User: The target is a cupin domain-containing protein from Alphaproteobacteria: MSKVNLAQKLALFDSHWDPKVIADYNGNDIMVVKFVGEFPFHKHEETDDFFLILEGEVILDQEGGHSITLGVGELCVIPRGIVHRPRAEHEAKVLLIEPHGIANSGDGNENMAAPKDWI
The starting design is a 72-residue minibinder: GREEAARFFDSLSDDEWLDLIRRASPDVKLEDEYDDEALGFAKMMAADFLASDADDFSPRGFVRFLRRHLRI

Structure prediction before any mutation:
């Protein structure tokens, strides 16, 4: 078992929208990422989305005009199938939890797991 | 290499950019008004890709780079 210090991990990179895997837990990647600007609207058909704000402020826009603002220590679980867009006016630091993909099923040409960037 | 990748990106039509986004992620919304937002993001990521320490500056290398960033 190993301790992970979030501030130390976040200090290792400056890139934005660039999730870094920091732990593996029950088939999930625990990741940290820096947000600034707007991510494209998207949805996940098979998995929920998880955002926990570590620093700064994030706005989650839902298709249709509804928005939620999250500050430090706040989280949101976005149900699968919901079209959403995260954005941040100033750099925000966010923890994500995302299940591993099914890429290693051995079925052919696009049979690759989503790339991971461990730190 | 990096210079060849830059010329490749300069040559892409909007439809070709959208094809790269579709290859990277089926999850991004690409209907009508959402296309412009996705194109802007992909072009920003291409600039970041060209500035990165990537080992592989091919179109396939960019799709992997973009896919990693579209995990959000």
């Amino acid at each position: 078992m190993s301790k992970v210090n979030l501030a130390q991990k976040l200090a290792l990179f400056d890139s934005h929208w660039d999730p870094k895997v920091i732990a593996d837990y029950n088939g999930n990647d625990i990741m940290v990422v820096k947000f600034v600007g707007e991510f494209p609207f998207h949805k996940h058909e098979e998995t929920d989305d998880f955002f926990l704000i570590l620093e700064g402020e994030v706005i989650l826009d839902q298709e249709g005009g509804h928005s939620i603002t999250l500050g430090v220590g706040e989280l949101c679980v976005i149900p699968r199938g919901i079209v959403h867009r995260p954005r941040a006016e100033h750099e925000a630091k966010v923890l994500l939890i995302e299940p591993h993909g099914i890429a290693n099923s051995g079925d052919g040409n696009e049979n690759m797991a989503a790339p991971k960037d461990w730190i | 290499g990096r210079e060849e990748a830059a010329r490749f990106f300069d040559s892409l039509s909007d439809d070709e950019w959208l094809d790269l986004i579709r290859r990277a992620s089926p999850d991004v919304k690409l209907e009508d008004e959402y296309d412009d937002e996705a194109l802007g993001f992909a072009k920003m990521m291409a600039a970041d890709f060209l500035a990165s320490d990537a080992d592989d500056f091919s179109p396939r290398g960019f799709v992997r780079f973009l896919r990693r960033h579209l995990r959000i």
How does it sit?

Reply: All structures and binding outcomes here are computed predictions, not laboratory measurements. The binder's last residue, I72, nestles among target W17, P19, F35, F39 and F51, while binder R71 forms salt bridges with target D29 and E98. Binder loop residues D27 and K29 pair backbones with target K43 and F41, and the third helix lies against target P40.

User: Is my colleague right that F8W with H69R weakens binding?

Reply: No, predicted binding is stronger, and this becomes the working design. In the fourth helix, H69 rests against target W17 and D18, whereas arginine forms a salt bridge with D18 and hydrogen-bonds to the H16 backbone. That plausibly explains the gain, though W8, away from the interface, is not tested separately.

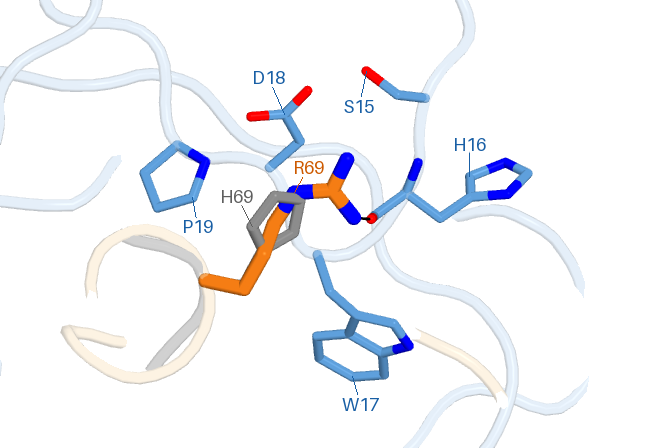
H69R near target H16, W17 and D18, with the old side chain gray, the new one orange and the target blue. In every panel, a dashed line is a polar contact in that particular model; the text goes by what most predictions agree on, which may be fewer bonds.

User: How does E37T compare with the working design?

Reply: Predicted affinity is similar, so it is not kept. Binder E37, in the third helix, bridges to target R85 but sits near the like-charged E38. Threonine trades the bridge for a hydrogen bond and removes the repulsion, effects that may cancel.

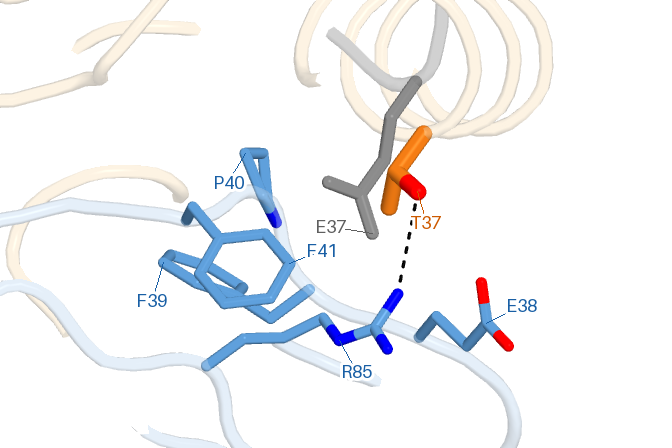
E37T near target E38 and R85.

User: Does E37S tighten or loosen the complex?

Reply: It tightens the modelled complex and is carried forward. Serine hydrogen-bonds to both target E38 and R85, and binder A38 now meets target P40. Since threonine also removes the charge, serine's smaller size and bond to E38 may be what matter.

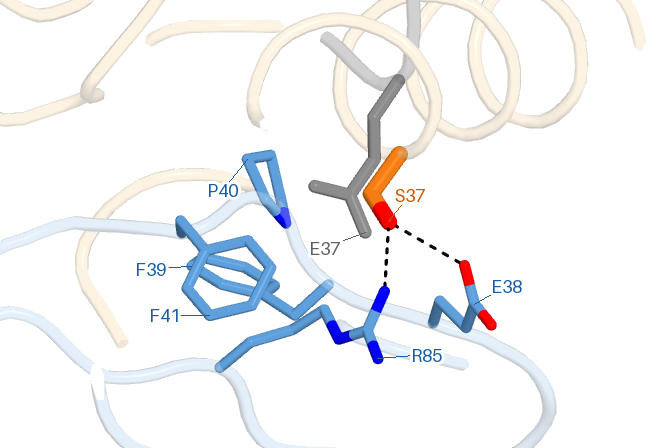
E37S near target E38 and R85.

User: Do Y34G and R64H make the binder less effective?

Reply: Yes, in the prediction, so both are dropped. Binder Y34, in a loop, lies against target F41, which glycine hardly reaches. Losing that aromatic contact is the likelier cause, as neither residue at binder position 64 engages the target.

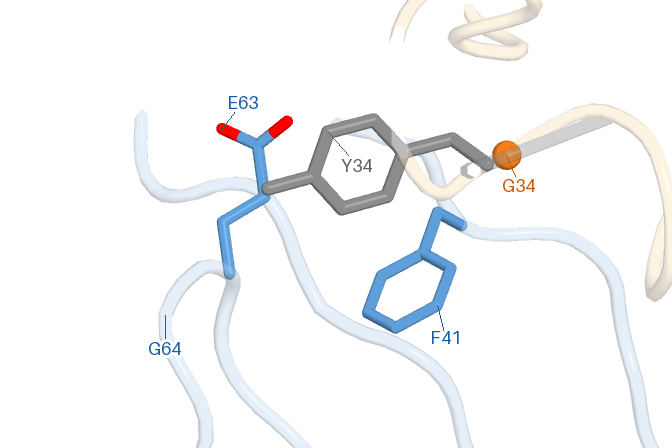
Y34G near target F41, E63 and G64.

User: My colleague expects poorer binding from K29F with E33G. Is that so?

Reply: No, binding is predicted to improve, and both join the working design. Phenylalanine gives up lysine's salt bridge with target E63 but leans against that residue, keeping the F41 and V83 contacts and backbone pairing. Binder Y34 gains a hydrogen bond to the target's G64 backbone. A ring may suit this partly hydrophobic patch, though G33, without contacts itself, could help by changing the loop's shape.

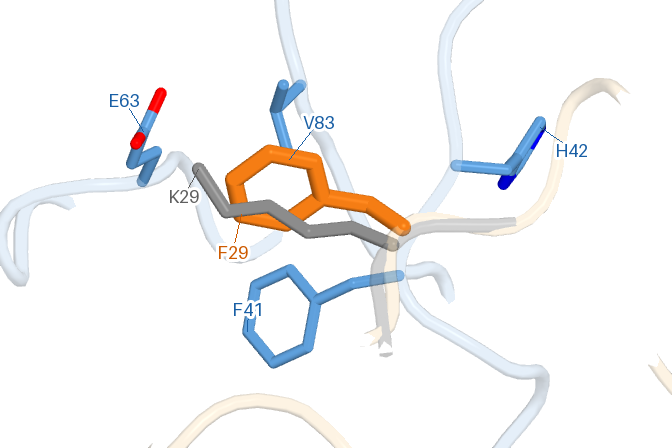
K29F near target F41, E63 and V83.

User: How does the variant with D27S and F41W compare?

Reply: It closely matches the working design in predicted affinity and is set aside. Serine keeps the backbone pairing with target K43 but loses aspartate's hydrogen bond to H44. In the third helix, tryptophan touches the same target residues as phenylalanine: W17, F39 and P40.

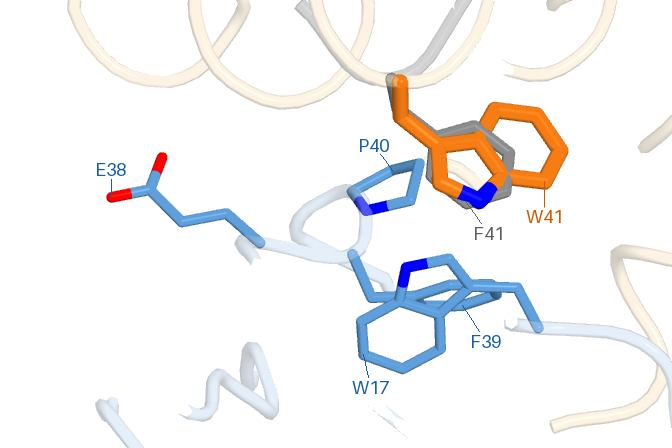
Binder F41W near target W17, F39 and P40.

User: Do R71H and I72Y tighten or loosen the complex?

Reply: They loosen it in the model and are dropped. Histidine replaces the salt bridges to target D29 and E98 with a hydrogen bond to E98. Tyrosine loses isoleucine's contacts with target W17 and F51 and its backbone bond to H44. Either change could be responsible.

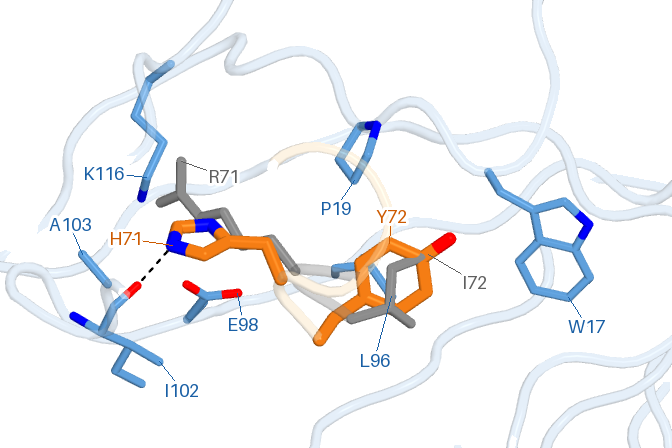
R71H and I72Y near target W17, P19, L96 and E98.

User: Does D48R make the binder less effective?

Reply: Yes, far less by prediction, so D48 stays. Both side chains only graze target H16 from the third helix, so direct contacts do not explain it. Binder V28 loses target P40, and binder Y34 loses E63 and G64, suggesting a wider shift.

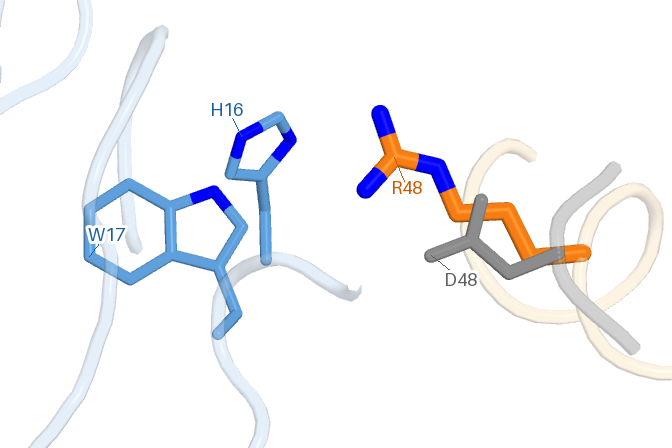
D48R near target H16 and W17.

User: Is my colleague right that A38H binds more poorly?

Reply: Yes, predicted binding is much weaker, and it is discarded. Binder A38 fits against target P40, while histidine only brushes P40 and F41. Binder V28 and Y34 also lose contacts, so the larger side chain probably disturbs a close fit.

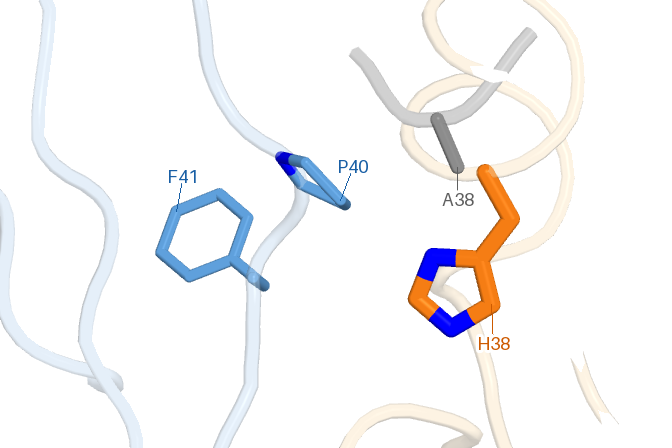
A38H near target P40 and F41.

User: How do D36A and K43R fare together?

Reply: Computed affinity is about equal, so the working design stands. Neither of these third-helix positions holds a lasting contact with the target, before or after.

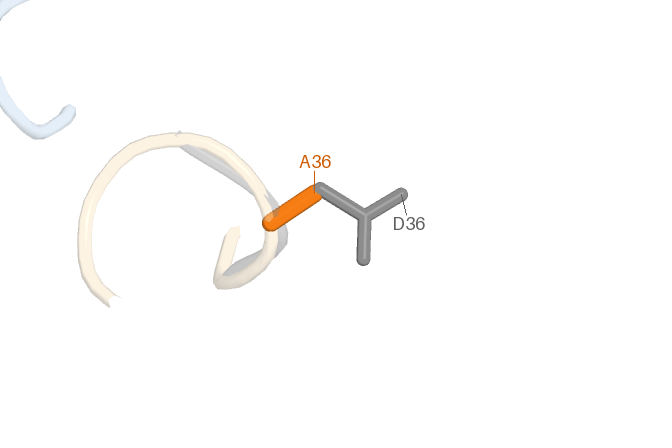
D36A, with no target residue close enough to draw.

User: Do S25G and I72F tighten or loosen the complex?

Reply: They greatly loosen the modelled complex and are not kept. Compared with isoleucine, phenylalanine gains target V33 but loses F51, and a backbone bond moves from target H44 to H84. Binder D27 also loses H44. The ring may fit the pocket poorly, though G25, without contacts, could unsettle its own loop.

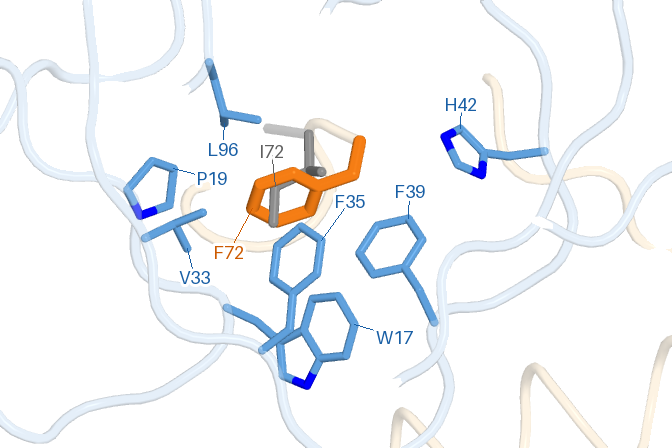
I72F near target W17, V33, F35 and F39.

User: Does R64Q make the binder less effective?

Reply: Yes, predicted binding falls, so R64 remains. This fourth-helix arginine has no persistent target contact, while glutamine reaches target M112. The contacts do not account for the decline.

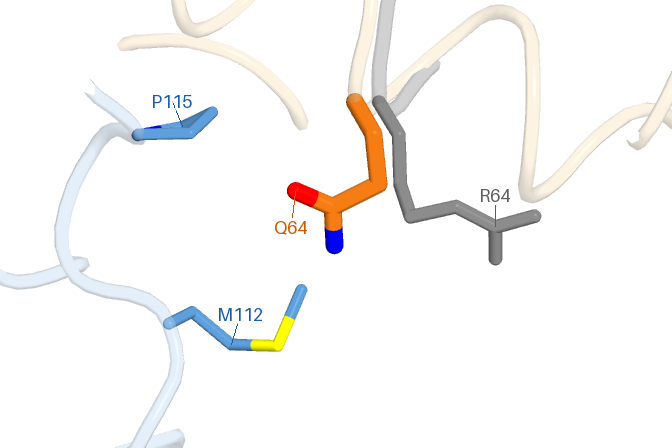
R64Q near target M112 and P115.

User: My colleague thinks R60K with I72Y weakens binding. Does it?

Reply: Yes, sharply in the prediction, and both are dropped. Binder position 60 stays clear of the target. Tyrosine here retains isoleucine's hydrophobic partners and adds target V33 and a bond to the W17 backbone, but binder R69 loses target H16. Every aromatic replacement at 72 forfeits the bond to target H44, hinting at a displaced chain end, though none is tested alone.

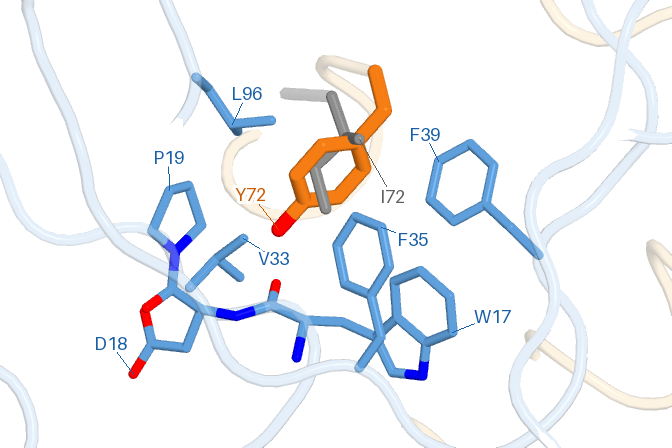
I72Y near target W17, P19, F35 and F39.

User: How does the variant with F29Q and R67A compare?

Reply: Its predicted affinity falls far short, so it is discarded. Glutamine keeps the backbone pairing but loses phenylalanine's contact with target E63, while binder S37 loses its bond to target E38 and binder A38 leaves P40. Position 67 is marginal to the interface either way, so the missing ring is the likelier cause.

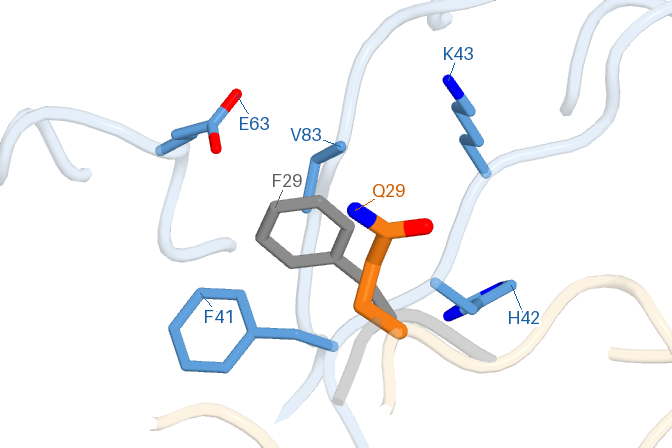
F29Q near target F41, E63 and V83.

User: Do D27L and F41L tighten or loosen the complex?

Reply: They loosen it greatly in the model and are not kept. L27 loses aspartate's hydrogen bonds to target K43 and H44. Binder V28 pairs with K43 instead, and binder F29 leaves target F41, suggesting the loop slips out of register. Binder L41 also loses target W17, so both may contribute.

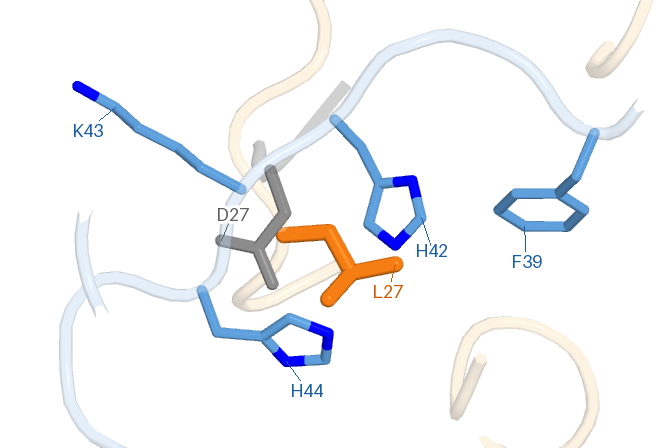
D27L near target F39, H42, K43 and H44.

User: Do R60E and L70E make the binder less effective?

Reply: Yes, predicted binding weakens, and both are dropped. Binder L70 covers target F39 and P40, which glutamate abandons, and binder M44 and M45 lose target W17. A charge probably suits this nonpolar surface poorly, though E60, without contacts, may also matter.

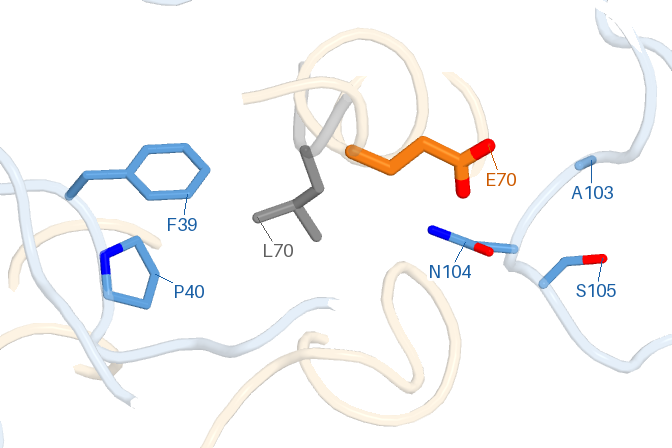
L70E near target F39, P40 and S105.

User: Which design is best overall, and what does this target want?

Reply: The best carries F8W, K29F, E33G, E37S and H69R. It has a confidently modelled interface and is predicted to bind far better than the start: GREEAARWFDSLSDDEWLDLIRRASPDVFLEDGYDDSALGFAKMMAADFLASDADDFSPRGFVRFLRRRLRI

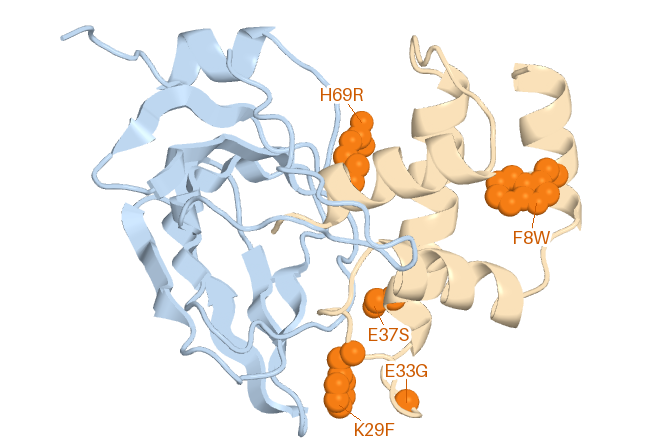
The final complex, with the target pale blue, the binder pale orange and the changed side chains as orange spheres.

The predictions favor isoleucine at binder position 72, in the pocket around target W17, F35, F39 and F51, with nonpolar L70 and an aromatic at binder 41 nearby. They favor arginines at 69 and 71 facing target D18, D29 and E98, aromatics at 29 and 34 against target F41, and a polar residue at 27 in a loop paired with the target's backbone. Small residues suit 37 and 38: serine between target E38 and R85, and alanine against P40.

They disfavor bulk at binder 38 and, from paired substitutions only, rings at 72, a negative charge at 70 and leucines at 27 and 41. They also favor leaving binder D48 and R64 alone, although neither makes a firm contact with the target.